# Editing a minibinder against a type 12 methyltransferase

The target was a type 12 methyltransferase from Pseudomonadaceae, possibly a single domain of the protein.

Target sequence: MDRFLEVTQGAPEHPSLRKALNLWSGSPGRALDLGCGAGRDSLALLRAGWEVAAVDQSADALEVLRVQAVPSLSGRLTTRCQPFESETPLPIADLVNASFALPFCKPHAFSDFWARIAQCLRQDGLFAGHFFGPHDSWAAKDYTIHSREQLLRQFDSWTLLELNELEFDSKTAVGHSKHWHLFEVVARRH

Starting minibinder: GHYHIKLDLDPEKKKLKVAIREIDLDDDGEPSEPKDFEDLSEEQKEVVREELESHPELQDEWKVVQ

Predicted complex (target, then binder):
């Protein structure tokens, strides 16, 4: 078989999600994609055989995702349009993905939201996601920021499989310079 | 692995400087002095390339630099 013709490509998943998928043993299960946006990671999960619950506050982004989920994938996709601060229970999951999402939860609501994430994730389930650090230009905004030490405490009862720390500068959509300070995390819940 | 990475892209000069350190989880030390990307090990280049290609904010500048 011609391997070039076998390859169907969507945008690649974030490295943290790829790591989590490589560590997952057994058949694909249920994934929760928090802050899924237009579905970069949700589509990768669907192509890998997972059932996906995709959550975002943007109805427009979710519509883009639904259109991109071709019929062979759409039967395993559920979308929810809600903010992280919603008290609606999260669906049970084997894997929670939260790429560039959790820092945008309001700080006063984050502790409860994290508890809901931890509770919806099954024993031995995986978390993959991003957090913003205190050097990020947006650290003074009403966003959820973690020092490295706070992040280690948040995962104290988990097994941390990867924690990468990344800093770089870029321009925002309006042309202003922004300093990024990111943590990329893969962890297993006990 | 666990890495601490600082990237400095300069698209006008077509240069990428990288400070990269593989660290233990309880080690909060700073990365090494920045190096030209070309001087990294192949393993370090792979780690950095993956980060560059995964972040939309970096992708346009990375295309110019490489």
């Amino acid at each position: 078989m011609d391997r070039f013709l076998e390859v169907t490509q969507g945008a690649p998943e974030h490295p943290s999600l790829r790591k989590a998928l490589n560590l997952w043993s057994g058949s694909p299960g249920r994934a929760l994609d928090l802050g899924c946006g237009a579905g970069r990671d949700s589509l990768a999960l669907l192509r890998a055989g997972w059932e996906v619950a995709a959550v975002d506050q943007s109805a427009d982004a979710l519509e883009v995702l639904r259109v991109q989920a071709v019929p062979s994938l759409s039967g395993r996709l559920t979308t929810r349009c809600q903010p992280f601060e919603s008290e609606t229970p999260l669906p049970i999951a084997d894997l929670v993905n939260a790429s560039f999402a959790l820092p945008f939860c309001k700080p006063h609501a984050f502790s409860d939201f994290w508890a809901r994430i931890a509770q919806c994730l099954r024993q031995d389930g995986l978390f993959a996601g991003h957090f913003f650090g205190p050097h990020d230009s947006w650290a003074a905004k009403d966003y959820t920021i973690h020092s490295r030490e706070q992040l280690l405490r948040q995962f104290d009862s988990w097994t941390l499989l990867e924690l990468n720390e990344l800093e770089f500068d870029s321009k925002t959509a309006v042309g202003h310079s922004k300093h990024w300070h990111l943590f990329e995390v893969v962890a297993r819940r006990h | 692995g666990h890495y601490h990475i600082k990237l400095d892209l300069d698209p006008e000069k077509k240069k990428l400087k990288v400070a990269i350190r593989e660290i233990d989880l309880d080690d909060d030390g700073e990365p090494s002095e920045p190096k030209d990307f070309e001087d990294l090990s192949e393993e370090q280049k792979e780690v950095v390339r993956e980060e560059l290609e995964s972040h939309p904010e970096l992708q346009d500048e990375w295309k110019v630099v490489q």

All structures and effects on binding described here came from computer prediction, and none from laboratory measurement.

## 1. p.Leu9Phe

Note on p.Leu9Phe: predicted binding stayed put. Position 9, on the binder's first strand, made no lasting contact with the target as either leucine or phenylalanine.

Elsewhere, binder Tyr3 gained a backbone hydrogen bond with target Leu163, and binder His4 gained hydrogen bonds to target Arg148 and Glu167. Binder Leu25 and Glu57 lost their respective contacts with target Arg148 and Trp180. The reshuffling brought no net benefit, and the starting sequence remained the best design so far.

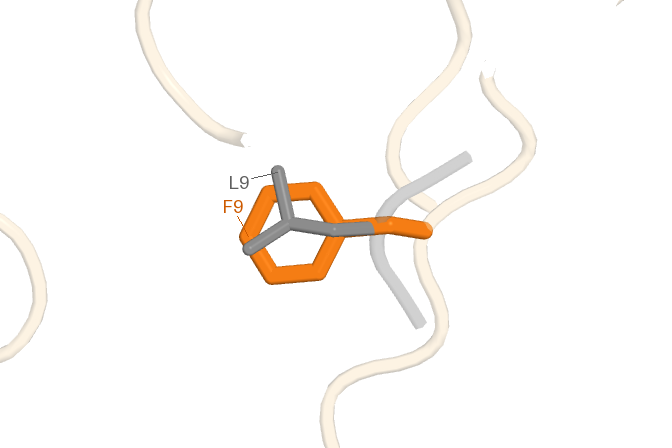
Binder edit p.Leu9Phe, with the old side chain gray and the new one orange; target residues, blue in these close-ups, are too distant to appear here. Each close-up shows one of several predicted models, with close polar atoms joined by dashes; the text follows the consensus of the predictions, so the two can differ.

## 2. p.His2Gln

The p.His2Gln variant was predicted to bind the target worse. His2, near the start of the binder's first strand, had formed a hydrogen bond to the backbone of target Leu163. Glutamine merely rested against that residue. Farther away, binder His55 traded its hydrogen bond to target Glu184 for contact with target Phe168.

Glutamine can form hydrogen bonds too, but its flexible chain may have been a poor substitute for a flat, rigid ring. The edit was dropped.

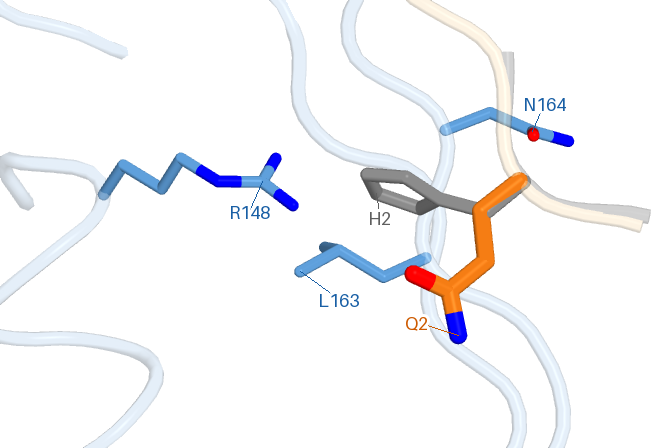
Binder edit p.His2Gln beside target Arg148, Leu163 and Asn164.

## 3. p.Asp27Asn

For variant p.Asp27Asn, computed affinity was similar to that of the best design so far. Asp27, in a binder loop, had hydrogen-bonded through its backbone to target Arg148, whereas asparagine held no stable contact. Nearby, binder Leu25 let go of target Arg148, Leu160 and Leu163, while binder Tyr3 and His4 gained the same bonds as in the first variant.

Either the loop contacts were worth little or the strand made up for them. Aspartate stayed.

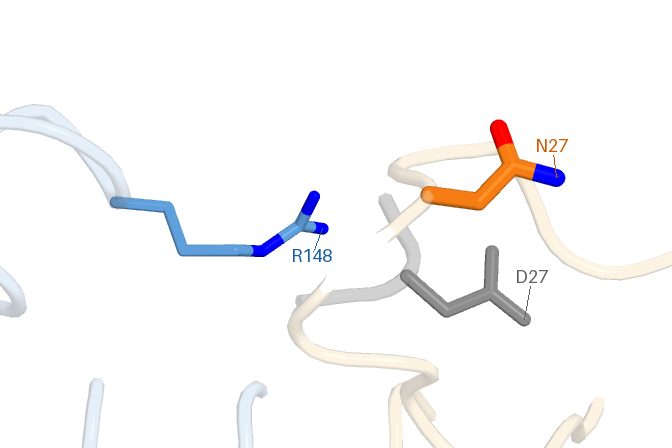
Binder edit p.Asp27Asn with target Arg148.

## 4. p.Lys6Glu

Next came p.Lys6Glu, and predicted affinity for the target worsened. Lys6, on the binder's first strand, had lain against target Glu167. The edit replaced that positive side chain with a negative one, bringing like charges close together. Repulsion was the likely cost, and lysine was retained.

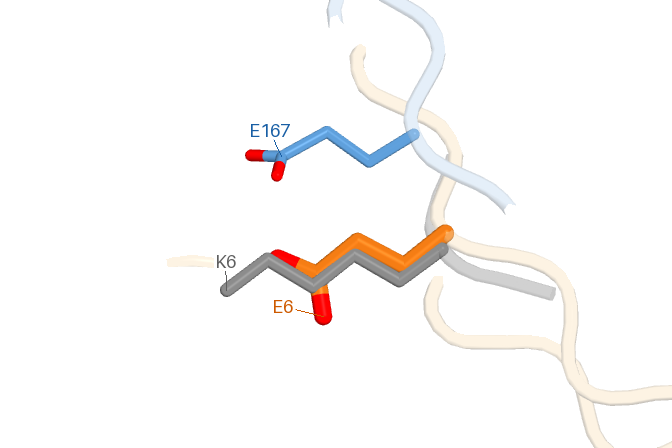
Binder edit p.Lys6Glu next to target Glu167.

## 5. p.Leu58Gly

Note on p.Leu58Gly: predicted binding went down sharply. Leu58, in the binder's second helix, had nestled against target Phe168. With glycine there, the complex could no longer be modelled with confidence.

Glycine has no side chain to cover an aromatic ring, and its flexibility tends to destabilize helices. Either effect could have been responsible. Leucine was kept.

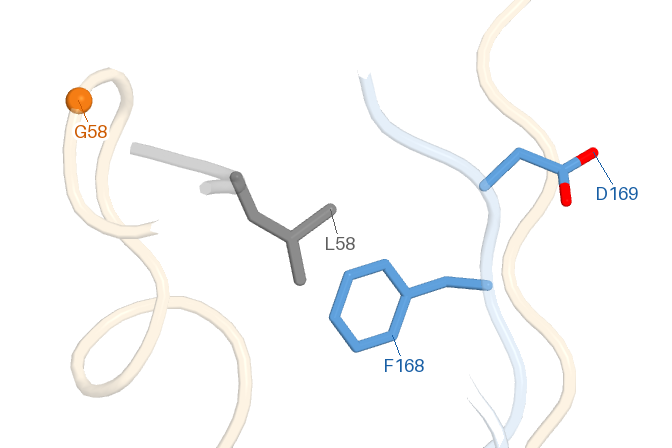
Binder edit p.Leu58Gly, overlaid on the earlier design's pose, with target Phe168 and Asp169.

## 6. p.Leu25Ala

The p.Leu25Ala variant was expected to bind the target about equally well. From its binder loop, Leu25 had touched target Leu160 and Leu163 and made a backbone hydrogen bond to target Arg148. Alanine only grazed these residues and target Leu152.

Shrinking a hydrophobic side chain at an interface is often costly, so this tolerance suggested that Leu25 contributed little, in keeping with p.Asp27Asn. The variant offered no gain and was set aside.

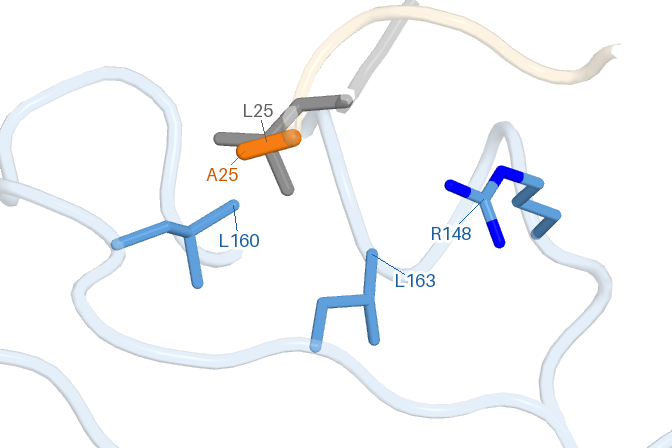
Binder edit p.Leu25Ala near target Arg148, Leu160 and Leu163.

## 7. p.Leu7Asp

Variant p.Leu7Asp had far lower computed affinity than the best design so far. Binder Leu7 had done two jobs on the first strand: its side chain leaned on target Leu166, and its backbone paired with that of target Glu167. The aspartate variant yielded no reliable binding arrangement.

Aspartate is poorly suited to strands, and its charge is costly to bury against a leucine. It probably undermined both jobs at once, and it was rejected.

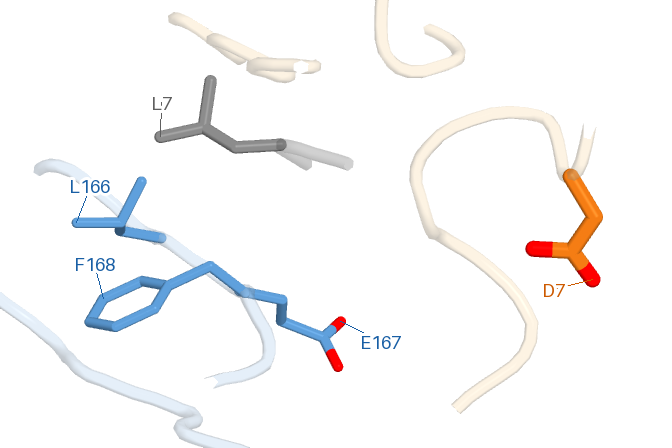
Binder edit p.Leu7Asp, superimposed on the earlier design's pose, with target Leu166, Glu167 and Phe168.

## 8. p.Lys6His

With p.Lys6His, predicted affinity for the target worsened. Histidine at binder position 6 still touched target Glu167, as lysine had, so the contacts alone did not explain the decline.

Histidine is shorter than lysine and mostly uncharged at neutral pH. Together with p.Lys6Glu, this suggested that avoiding repulsion was insufficient and that a long, positive side chain was useful here. Lys6 again stayed.

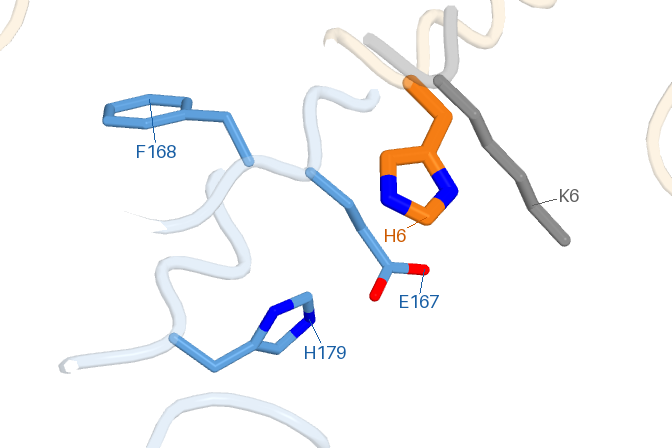
Binder edit p.Lys6His with target Glu167, Phe168 and His179.

## 9. p.Tyr3Gly

Note on p.Tyr3Gly: predicted binding fell steeply. Tyr3, on the binder's first strand, had used its backbone to hydrogen-bond with target Asn164 and Glu165. The glycine variant could not be placed on the target with any certainty.

Glycine has the backbone atoms needed for those bonds, but a side chain also influences the shape a backbone adopts. Tyrosine favors strands, and glycine may have left this one too floppy to pair. The edit was discarded.

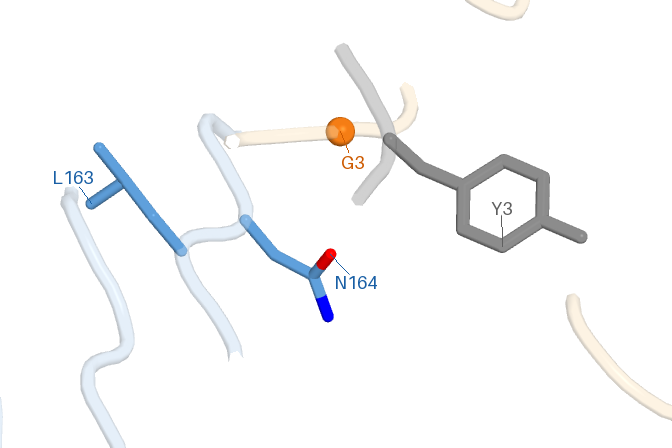
Binder edit p.Tyr3Gly, laid onto the earlier design's pose, beside target Leu163 and Asn164.

## 10. p.Tyr3Met

The p.Tyr3Met variant probably bound the target worse, according to the prediction. Methionine at binder position 3 preserved the backbone bonds to target Asn164 and Glu165 and added packing against Asn164. As with p.His2Gln, binder His55 lost its bond to target Glu184 and met target Phe168.

The local contacts did not account for the decline. One reading of both position 3 variants was that tyrosine supported the strand best, methionine less well and glycine hardly at all. Tyrosine remained.

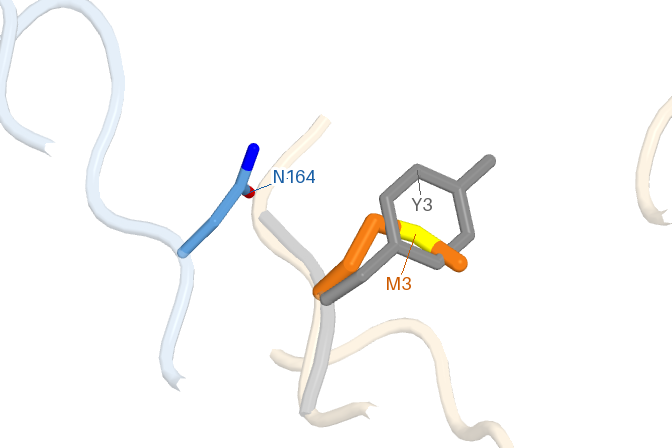
Binder edit p.Tyr3Met alongside target Asn164.

## 11. p.Glu51Asn

For variant p.Glu51Asn, computed affinity was higher than for the best design so far. Glu51, in the binder's first helix, had sat against target Leu166 with its negative charge close to target Glu184. Neutral asparagine kept the Leu166 contact and removed the pairing of like charges.

Binder Tyr3 gained a backbone bond with target Leu163 and lost the one to target Asn164. Binder His4 bonded to target Arg148 and Glu167, while binder Leu25 released target Arg148 and Leu160. The same gains had appeared with p.Leu9Phe and p.Asp27Asn without benefit, so relief of repulsion was the likelier explanation. This variant became the best design so far, and Asn51 was carried forward.

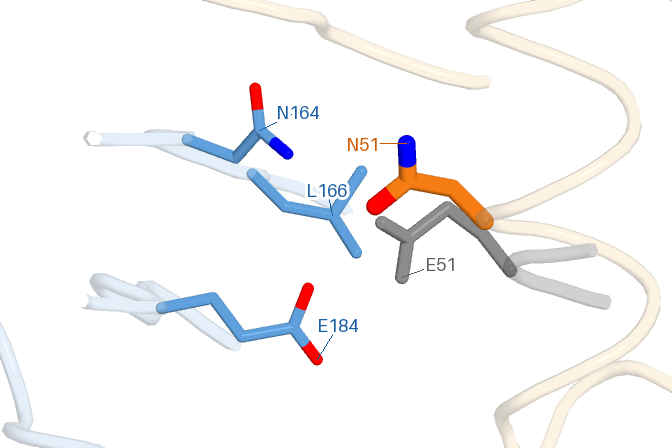
Binder edit p.Glu51Asn among target Asn164, Leu166 and Glu184.

## 12. p.Leu7Asp

When p.Leu7Asp was made in the Asn51 design, predicted affinity worsened greatly. Binder Leu7 had still been touching target Leu166 and pairing with the backbone of target Glu167, and aspartate again left no trustworthy model of the complex. Easing repulsion in the helix apparently could not offset a charge on this hydrophobic part of the strand. Leucine stayed.

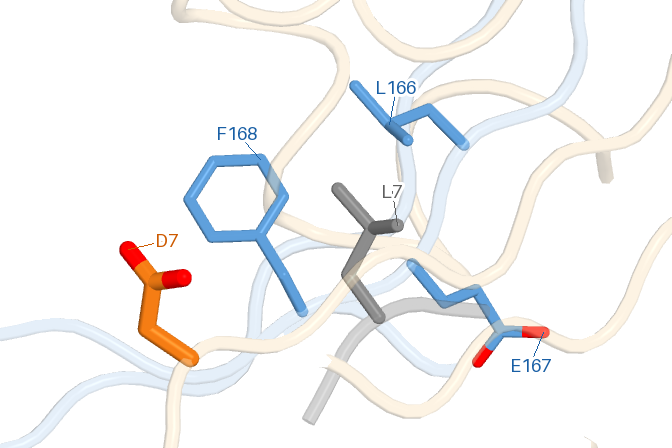
Binder edit p.Leu7Asp, overlaid on the earlier design's pose, near target Leu166, Glu167 and Phe168.

## 13. p.His55Phe

Note on p.His55Phe: predicted binding held level. His55, in the loop between the binder's helices, had rested on target Phe100 and Leu166. Phenylalanine kept those contacts and also reached target Leu182.

This hydrophobic patch seemed to accept either ring, and the additional contact brought no clear advantage. Histidine was retained.

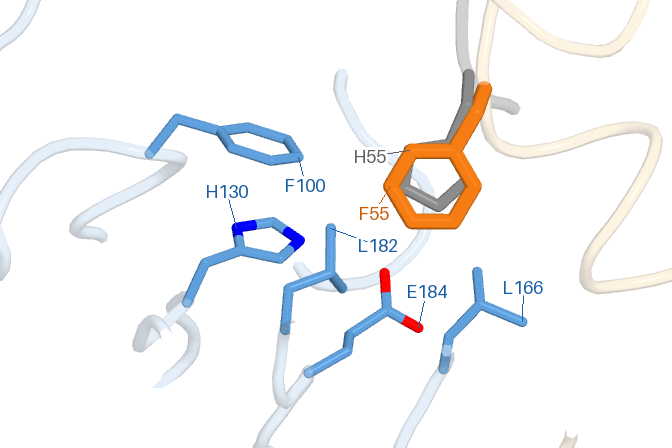
Binder edit p.His55Phe with target Phe100, His130, Leu166, Leu182 and Glu184.

## 14. p.His2Phe

The p.His2Phe variant was predicted to bind the target better. In the Asn51 design, binder His2 had touched target Glu162 and Leu163 and hydrogen-bonded to the Leu163 backbone. Phenylalanine gave up that bond and spread across target Leu160, Leu161 and Leu163. Binder Gly1 also gained backbone hydrogen bonds to target Glu162 and Leu163, and binder Ile23 settled against Leu163.

A broad, nonpolar ring plausibly suited these leucines and helped secure the end of the strand. The variant, carrying both Phe2 and Asn51, became the best design so far.

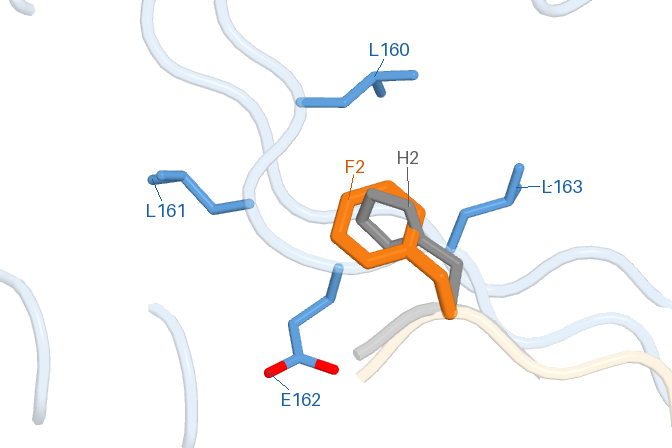
Binder edit p.His2Phe beside target Leu160, Leu161, Glu162 and Leu163.

## 15. p.Leu9Phe

Variant p.Leu9Phe, now built on Phe2 and Asn51, had lower computed affinity than the best design so far. Once more, neither side chain at binder position 9 maintained contact with the target. However, binder Asn51 lost a hydrogen bond that it made to target Asn164 in the parent design, and binder Glu57 parted from target Trp180.

Any effect was presumably indirect, perhaps through the binder's own packing. An edit that had looked harmless in one sequence carried a cost in another, and it was dropped.

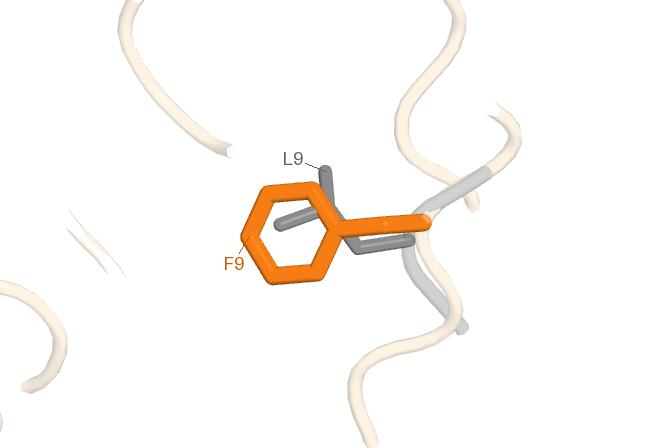
Binder edit p.Leu9Phe, with no target residue near enough to be drawn.

## 16. p.Ser54Asn

With p.Ser54Asn, predicted affinity for the target was maintained. Both serine and asparagine at this position in the binder's first helix touched target Pro15. Binder His55 regained a hydrogen bond to target Glu184, while binder Glu57 lost contact with target Trp180.

The site appeared to tolerate either small polar residue, and the other changes may have been minor or offsetting. Serine stayed.

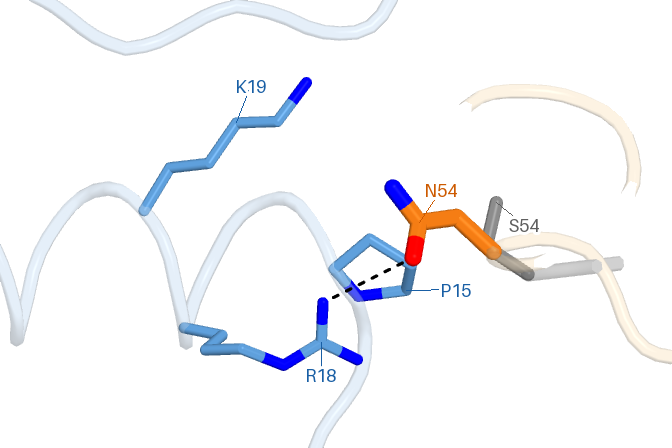
Binder edit p.Ser54Asn near target Pro15, Arg18 and Lys19.

## 17. p.Phe2Leu

Note on p.Phe2Leu: predicted binding went down a long way. Where binder Phe2 had covered target Leu160, Leu161 and Leu163, leucine only brushed Leu163. Binder Ile23 shifted from target Leu163 to Arg148, and binder Asn51 lost its bond to target Asn164.

Hydrophobicity alone was evidently insufficient. Since glutamine had fared worse than histidine, and leucine far worse than phenylalanine, the position seemed to favor a flat ring, preferably a nonpolar one. Phenylalanine was kept.

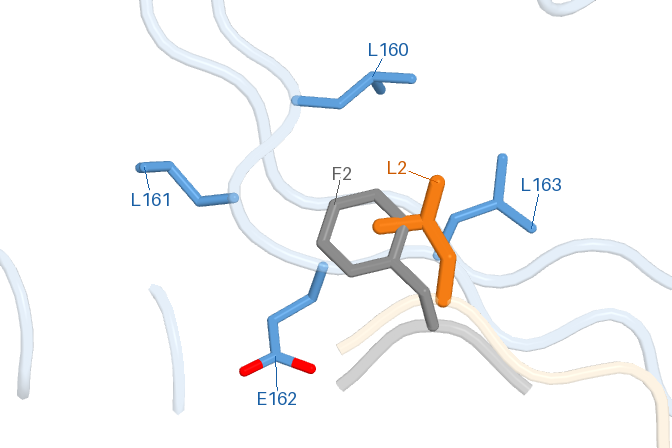
Binder edit p.Phe2Leu with target Leu160, Leu161, Glu162 and Leu163.

## The resulting design and what the predictions favored

The best design overall was p.His2Phe/p.Glu51Asn. Its predicted binding was far better than that of the starting minibinder, and its interface was modelled with confidence.

Final sequence: GFYHIKLDLDPEKKKLKVAIREIDLDDDGEPSEPKDFEDLSEEQKEVVRENLESHPELQDEWKVVQ

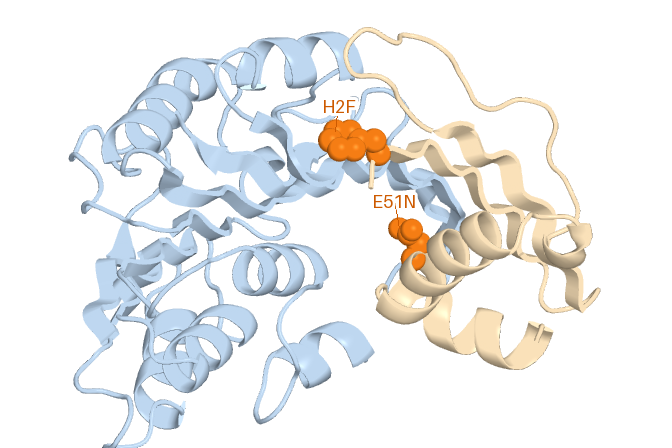
The whole final complex, with the target pale blue, the binder pale orange and the side chains changed by p.His2Phe/p.Glu51Asn as orange spheres.

The predictions favored a binder whose first strand paired, backbone to backbone, with target Leu163, Glu165 and Glu167. Along that strand, they preferred a nonpolar aromatic ring at position 2 over the target's leucines, a strand-supporting tyrosine at 3, a positive lysine at 6 beside target Glu167, and a hydrophobic leucine at 7 against target Leu166. Binder His4 and Ile5 also took part but were never varied.

In the binder's helical region, the predictions favored neutral asparagine at 51 near target Glu184 and leucine at 58 against target Phe168. Position 55 accepted either ring tested, and positions 25, 27 and 54 tolerated their substitutions without gain.

The changes to avoid, by these predictions, were negative charges at binder positions 6, 7 and 51, histidine at 6, glycine at 3 or 58, and loss of the ring at 2 or 3. Extra bulk at position 9 was neutral at best. Added contacts were no guarantee of progress: the computed gains came with removing a like-charge pairing and fitting an aromatic ring to a hydrophobic patch.